Designing a minibinder against an Acetobacteraceae oxidoreductase

The target was an oxidoreductase from Acetobacteraceae, or possibly one domain of it, with this sequence: MKRLELGGRSVATPATVEAVPFAELETMPGARGVILSPEIDFPQIAPFLDRLDLVVVIFPLFRDGRGFTQARAVREYGKFGGEIRASGHVLPDQANYLRRCGVDAVMLPDEADEAPWRRELARFHTAYQPSVLDGPLGALRRKIG

The starting binder was a helical protein of 73 residues: SEEEERERILRAFDAVLRLFERLAKALGDPELRELIKMQGRSGRRRARRAASPEEALQIVIRALDIIAEEFEQ

The predicted pose of the binder on its target:
Amino acid sequence: MKRLELGGRSVATPATVEAVPFAELETMPGARGVILSPEIDFPQIAPFLDRLDLVVVIFPLFRDGRGFTQARAVREYGKFGGEIRASGHVLPDQANYLRRCGVDAVMLPDEADEAPWRRELARFHTAYQPSVLDGPLGALRRKIG
Amino acid sequence: SEEEERERILRAFDAVLRLFERLAKALGDPELRELIKMQGRSGRRRARRAASPEEALQIVIRALDIIAEEFEQ
Repeated sequence: MKRLELGGRSVATPATVEAVPFAELETMPGARGVILSPEIDFPQIAPFLDRLDLVVVIFPLFRDGRGFTQARAVREYGKFGGEIRASGHVLPDQANYLRRCGVDAVMLPDEADEAPWRRELARFHTAYQPSVLDGPLGALRRKIG
Repeated sequence: SEEEERERILRAFDAVLRLFERLAKALGDPELRELIKMQGRSGRRRARRAASPEEALQIVIRALDIIAEEFEQ
């Protein structure tokens, strides 16, 4: 599997961080990544988000949209600042919608053609977003040099 | 060195988090205080493991953006 960046705001998770199935989180307290099968809803994952660096949402079928809802909830309600990856049956046409749902990257087969993905992302340029760089983050930059 | 730069980033991050904590306490908003704690723990953890100081900075900026957005509702 290879990782293709969608242009999100989160930094890529180090390769040493392994994602474990949600059912195993309680038995693996050192795990920093989780795999969410589509039936896992936001209230179930919410208590764990503080310790996690990586959330992987799974698309078992093209028509199964629950992974979009999961990613959106983890970002919007969970306030998760770590990486969200999508895996499974995803198509290049979905690239910008995945990004808008808060997904940072897709996992593709090693042989997959990345060009359609890059063309879709190029069609909808990420516009400059207002940020705290004009306020508190500007102060942070000044403090660190 | 990169390690010195990373430590400066983390110290500045903690300083800004303390300011946000004081604001949240003054507002009497325990949910904002919990958010600031969450972002502080996860942000420090990820920034220490970042491949470069530049990535560490991106991580802490993201954490502060999340907090700032909640102050605006």

The site spanned several helices and loops of the target. The binder's second helix lay along the target's Leu49 to Asp53 and Lys79 to Gly82. Its third helix reached the target's Arg9, Val11, Lys79 and Leu137, and its first helix touched Pro136 and Ile144. All structures and binding effects here were computed, not measured, and could be mistaken. Each candidate was made from the best design so far, the incumbent, and compared with it. Mutations are always in the binder.

With arginine in place of Ile66, predicted affinity for the target went down sharply. The isoleucine had rested against the target's Lys79, and the candidate could not be placed reliably. A positive charge beside that lysine, with the target's Arg75 nearby, was probably unwelcome.

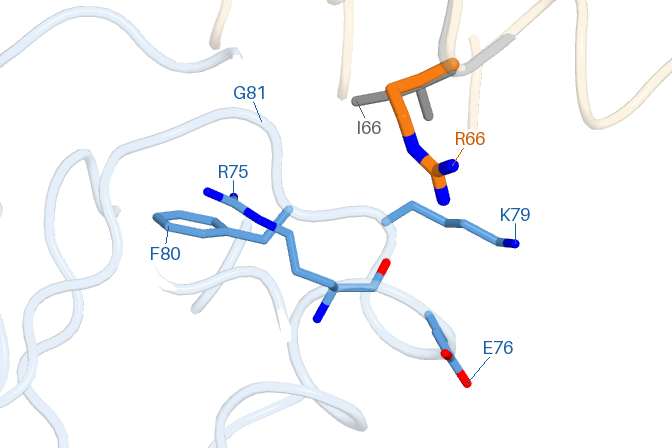
Arginine in place of Ile66, overlaid on the earlier pose near the target's Arg75 and Lys79, with the old side chain gray, the new one orange and target residues blue. In every panel, a dashed line is a polar contact in that particular model; the discussion ignores those that don't recur across predictions.

Putting arginine in place of Glu55 reduced predicted binding relative to the incumbent. The glutamate had lain against the target's Val11, whereas arginine only grazed Ser10, Val11 and Ala12. The longer, positive side chain seemed to fit this loop less well, and a new contact between the binder's Ile61 and the target's Leu133 did not compensate.

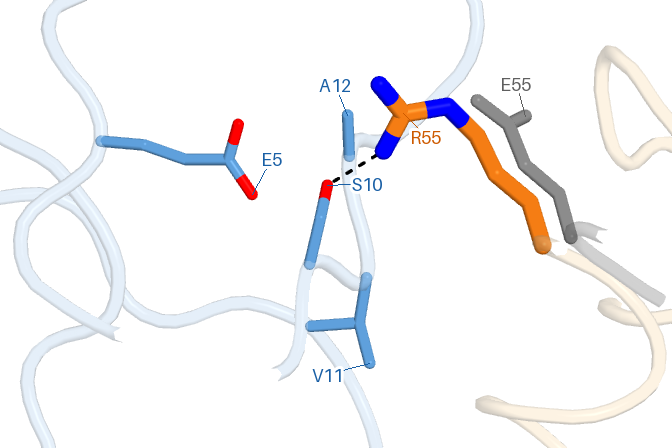
Arginine in place of Glu55, with the target's Ser10, Val11 and Ala12.

When tryptophan was put in place of Leu35, the modelled association with the target weakened greatly. Leucine had leaned on the target's Lys79, whose long hydrocarbon stem can suit an aliphatic neighbour. The candidate had no dependable pose, perhaps because the indole ring needed too much room.

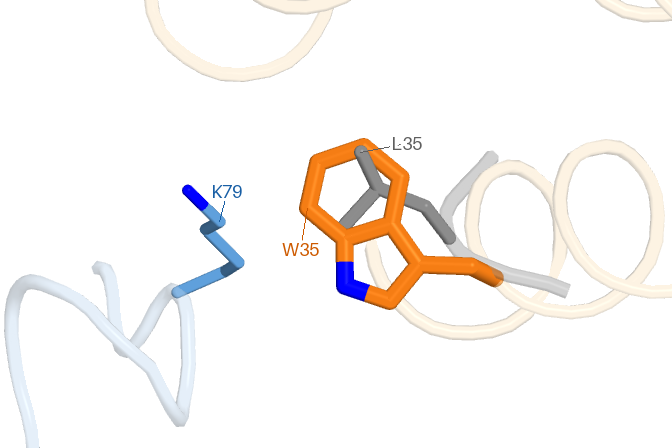
Tryptophan in place of Leu35, overlaid on the earlier pose beside the target's Lys79.

The candidate with tryptophan in place of Arg45 and isoleucine in place of Leu64 was predicted to bind far less avidly than the incumbent. Arg45 had made a salt bridge with the target's Asp53, hydrogen-bonded to the backbone of Asp50, Arg51 and Leu52, and lain against Arg32 and Arg51. Leu64 had only brushed the target's Leu140. No reliable pose emerged. Losing the arginine's polar network was the likelier cause, though the mutations were not separated.

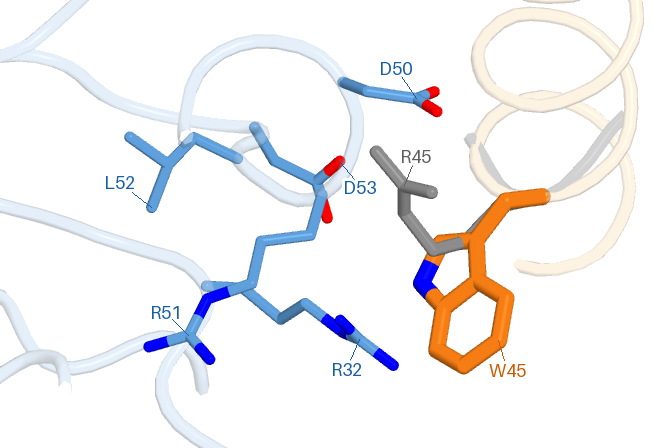
Tryptophan in place of Arg45, overlaid on the earlier pose with the target's Arg32 and Asp50 to Asp53.

With leucine in place of Arg46, computed affinity fell steeply. Arginine had sat against the target's Asp53 and Gly82, and the candidate's position on the target was uncertain. A shorter, nonpolar side chain was probably a poor match for an acid and a stretch of loop backbone.

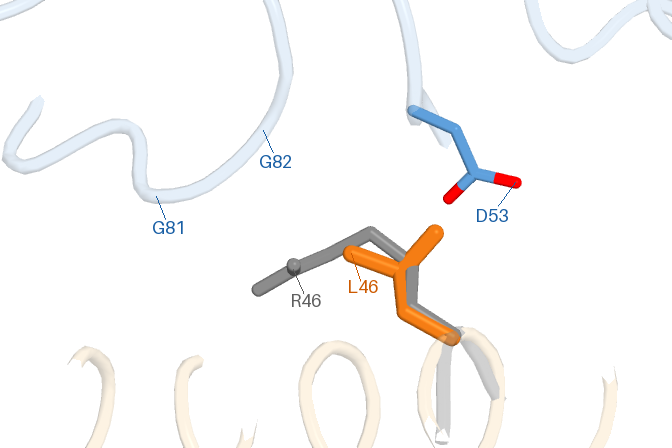
Leucine in place of Arg46, overlaid on the earlier pose with the target's Asp53, Gly81 and Gly82.

Tyrosine in place of Phe13 did essentially nothing to predicted binding. Phenylalanine had just skimmed the target's Leu140, and tyrosine made no lasting contact, so there appeared to be little at stake. The incumbent stayed.

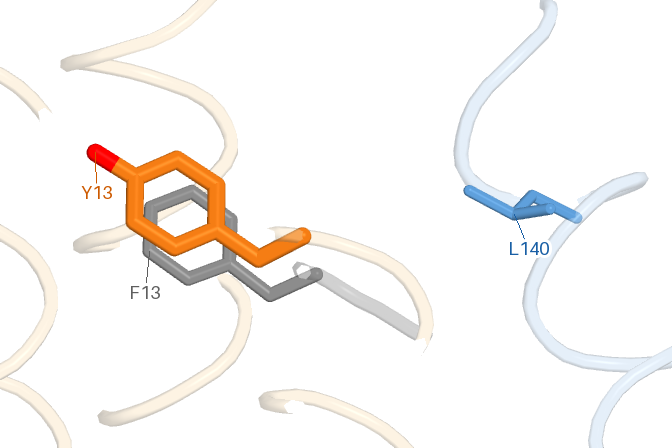
Tyrosine in place of Phe13, near the target's Leu140.

When valine was put in place of Met38 and glutamate in place of Ile66, the predicted interaction became much weaker. Methionine had lain across the target's Leu49 and Asp50, and isoleucine against Lys79. Although glutamate could in principle pair with that lysine, the candidate found no trustworthy pose. Either the shorter reach of valine or the loss of a nonpolar side chain at 66 could have been responsible.

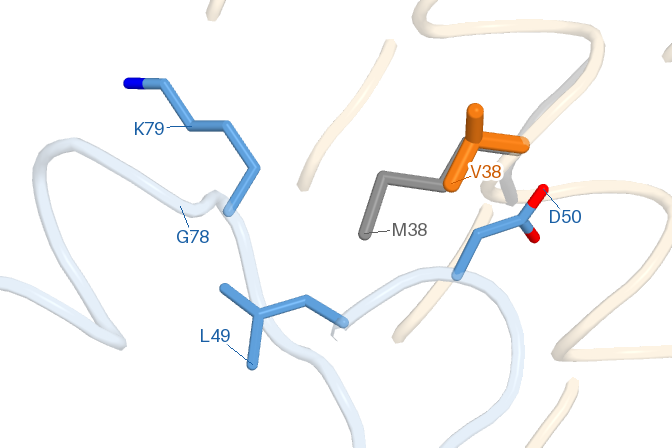
Valine in place of Met38, overlaid on the earlier pose with the target's Leu49, Asp50 and Lys79.

The candidate with methionine in place of Ile61 and leucine in place of Ile66 was expected to bind less avidly than the incumbent. Methionine kept the contact with the target's Leu137 and added Leu140 and Arg141, but leucine only grazed Lys79, where isoleucine had sat firmly. The binder's Arg62 left the target's Arg9 and gained contact with Gly81, a hydrogen bond to the Gly82 backbone and a salt bridge with Asp104. The looser fit at 66 may have outweighed these gains, but neither mutation was tried alone.

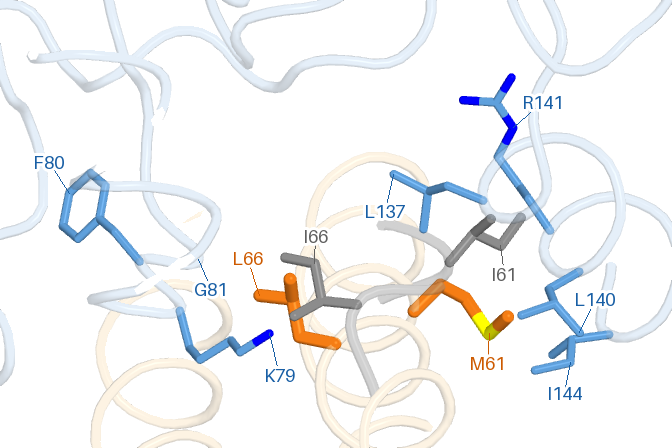
Methionine in place of Ile61 and leucine in place of Ile66, with the target's Lys79, Leu137, Leu140 and Arg141.

With phenylalanine in place of Met38, predicted affinity dropped far below the incumbent's. Methionine's fit against the target's Leu49 and Asp50 gave way to an unresolved pose. Together with the valine candidate, this suggested that the spot suited a slim, flexible chain better than a ring or a short branch.

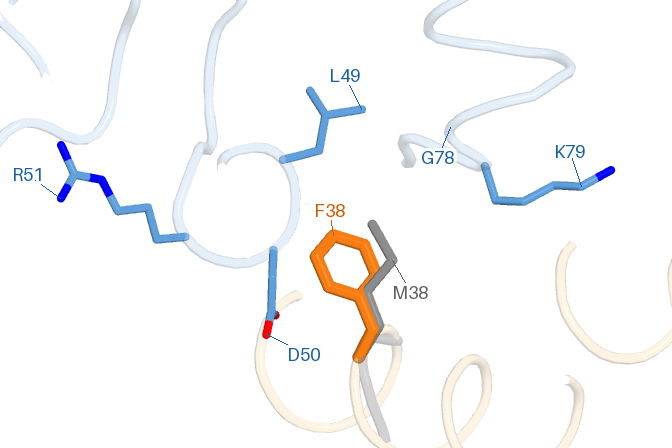
Phenylalanine in place of Met38, overlaid on the earlier pose with the target's Leu49, Asp50 and Arg51.

Aspartate in place of Glu55 improved predicted binding, and this candidate became the incumbent. Both acids lay against the target's Val11, so the contacts did not explain the gain. Given the arginine result, a short, acidic side chain may simply have sat best by this loop.

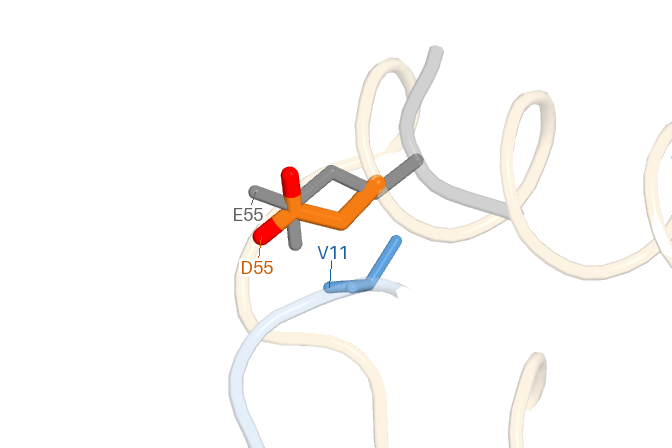
Aspartate in place of Glu55, beside the target's Val11.

When glutamate was put in place of Arg45, the computed hold on the target weakened greatly. Arginine had bridged to the target's Asp53 and hydrogen-bonded to the Asp50 and Leu52 backbone, while glutamate kept no stable contact. It could not donate those bonds and was presumably repelled by the aspartates. This single mutation supported the earlier suspicion that Arg45 mattered, despite its closeness to the target's like-charged Arg32.

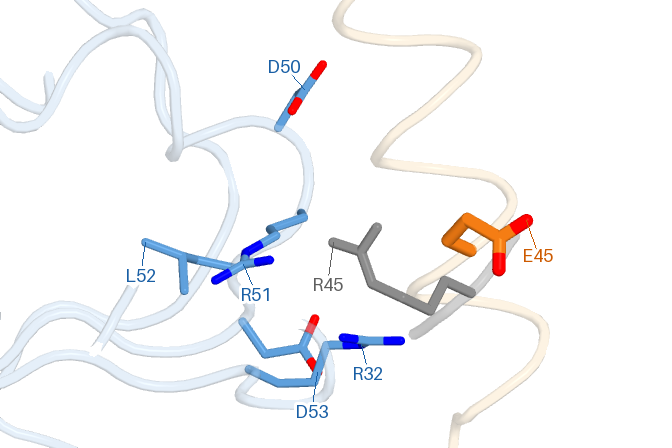
Glutamate in place of Arg45, with the target's Arg32 and Asp50 to Asp53.

The candidate with proline in place of Arg62 and leucine in place of Glu72 was predicted to bind much less avidly than the incumbent. Arg62 had been close to the target's Arg9 and Arg75, and Glu72 had made no consistent contact. Removing that crowding of positive charge might have helped, but the candidate could not be positioned with confidence. Proline plausibly disrupted the third helix, although its effect was not isolated.

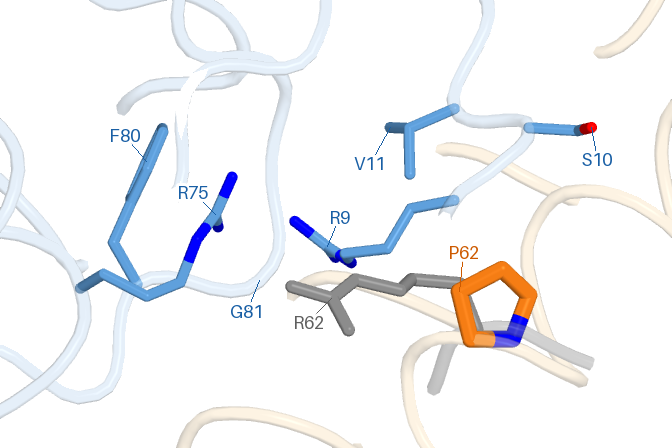
Proline in place of Arg62, with the target's Arg9, Val11, Arg75 and Gly81.

With glutamine in place of Arg41, modelled affinity went down sharply. The salt bridge to the target's Asp50 disappeared, and glutamine found no regular partner. A polar group alone was apparently no substitute for arginine's charge and reach.

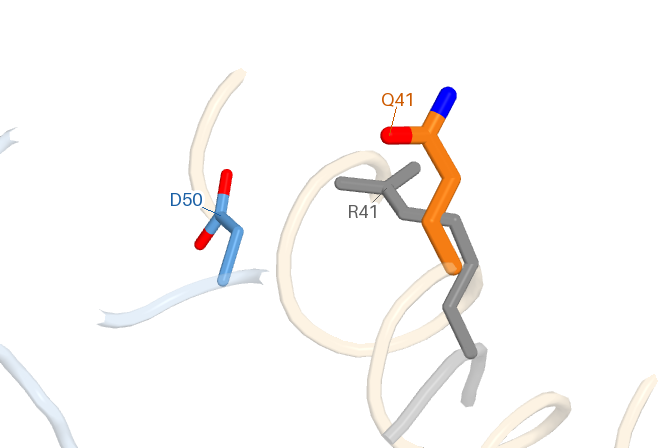
Glutamine in place of Arg41, near the target's Asp50.

Tyrosine in place of Ser42 greatly reduced predicted binding. Serine had only lightly met the target's Asp50, yet the candidate had no reliable pose. The light contact may have concealed a tight space, with no room for a ring between the binder's helix and the target.

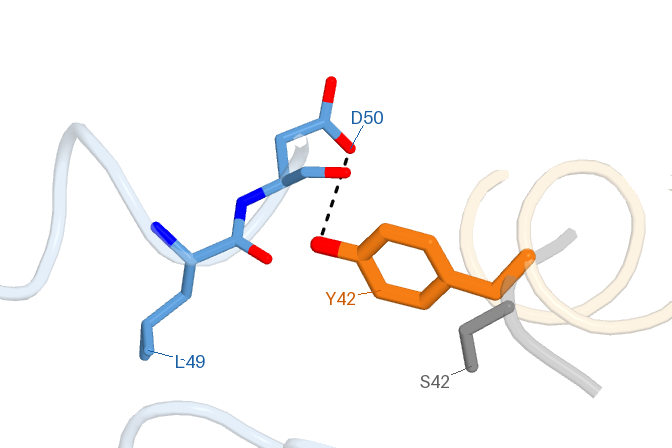
Tyrosine in place of Ser42, with the target's Leu49 and Asp50.

When valine was put in place of Leu27, the predicted interaction persisted at about the same strength. Neither side chain steadily touched the target. The binder's Val16 gained contact with the target's Leu137, and its Asp65 hydrogen-bonded to the target's Val132 backbone, but these brought no clear benefit and the mutation was not kept.

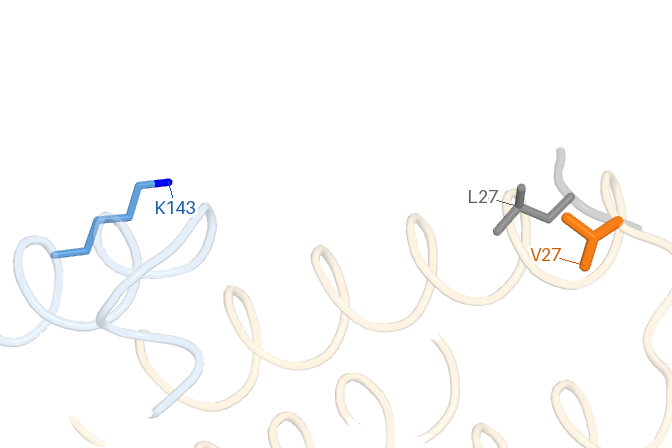
Valine in place of Leu27, with the target's Lys143.

The candidate with leucine in place of Phe20 was expected to bind more avidly than the incumbent, and replaced it. Phe20 had touched the target's Pro136 in the starting design but had no persistent contact in the incumbent, and neither did leucine. The pose shifted, however, and the binder's Arg62 settled against the target's Gly81, hydrogen-bonding to the backbone of Gly81 and Gly82. The benefit was probably indirect, with the smaller side chain letting the binder seat differently.

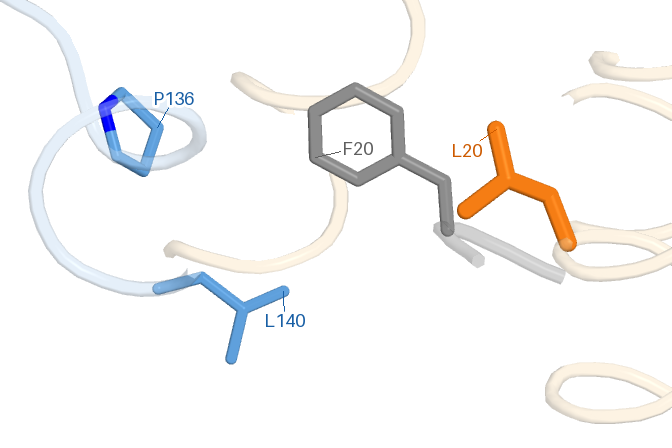
Leucine in place of Phe20, with the target's Pro136 and Leu140.

With alanine in place of both Arg49 and Ile61, predicted affinity went up, and both mutations were carried forward. The binder's Arg49 had bridged to the target's Asp53 but also sat near the positive Arg32; alanine gave up both and just brushed Pro14. Position 61 moved from the target's Val132 to Leu133, and the binder's Asp65 gained a hydrogen bond to the Val132 backbone. Less repulsion, a closer approach of the third helix, or both could have accounted for the gain.

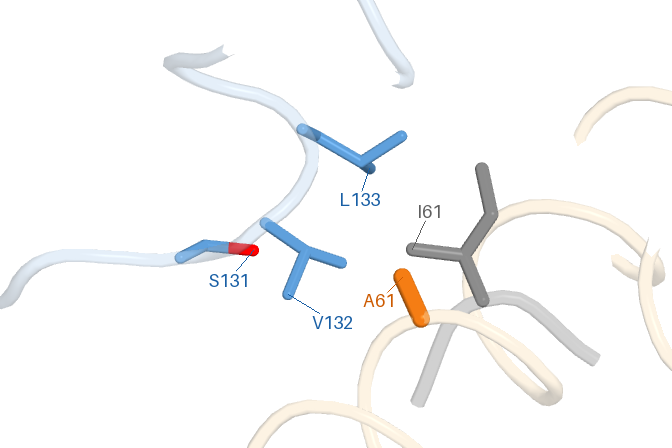
Alanine in place of Ile61, with the target's Ser131, Val132 and Leu133.

Serine in place of Arg46, together with arginine in place of Glu54, cut predicted binding severely. Arg46 had lain against the target's Asp53 and Gly82 and hydrogen-bonded to the Gly81 backbone, while Glu54 had made no lasting contact. The candidate's pose was uncertain. Since leucine alone at 46 had also fared badly, losing this arginine was the more probable cause.

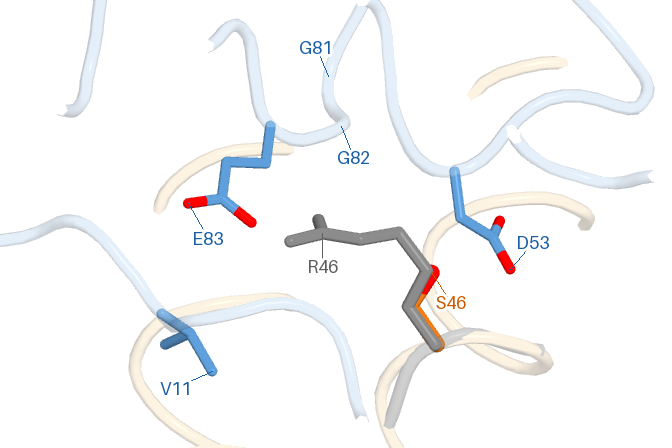
Serine in place of Arg46, overlaid on the earlier pose with the target's Asp53, Gly81 and Gly82.

The best design overall carried leucine in place of Phe20, alanine in place of Arg49, aspartate in place of Glu55 and alanine in place of Ile61. It had a confidently modelled interface and was predicted to bind far better than the start. Its sequence was: SEEEERERILRAFDAVLRLLERLAKALGDPELRELIKMQGRSGRRRARAAASPEDALQIVARALDIIAEEFEQ

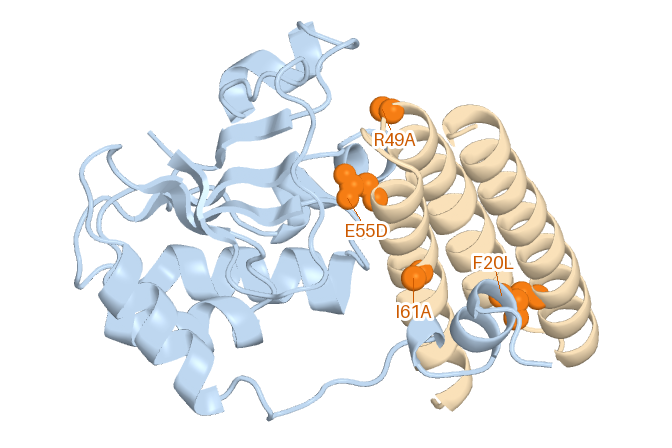
The final complex, with the target pale blue, the binder pale orange and the side chains that differ from the start as orange spheres.

The predictions favored a binder that met the target's Asp50, Asp53 and nearby backbone with arginines at 41, 45 and 46. They also favored flexible methionine at 38 against the target's Leu49, small serine at 42, and aliphatic Leu35 and Ile66 against the target's Lys79, which the binder's Gln39 and Glu70 engaged as well. On the third helix, the preferred arrangement had a short acid at 55 by the target's Val11, Arg62 reaching the target's Gly81, Gly82 and Asp104, and Asp65 hydrogen-bonding to the target's Ser131 and Val132. Smaller side chains were favored at 20 and, as a pair, at 49 and 61. The changes to avoid were removing the arginines at 41, 45 or 46, placing rings at 35, 38 or 42, adding positive charge at 55 or 66, and probably putting proline in the third helix.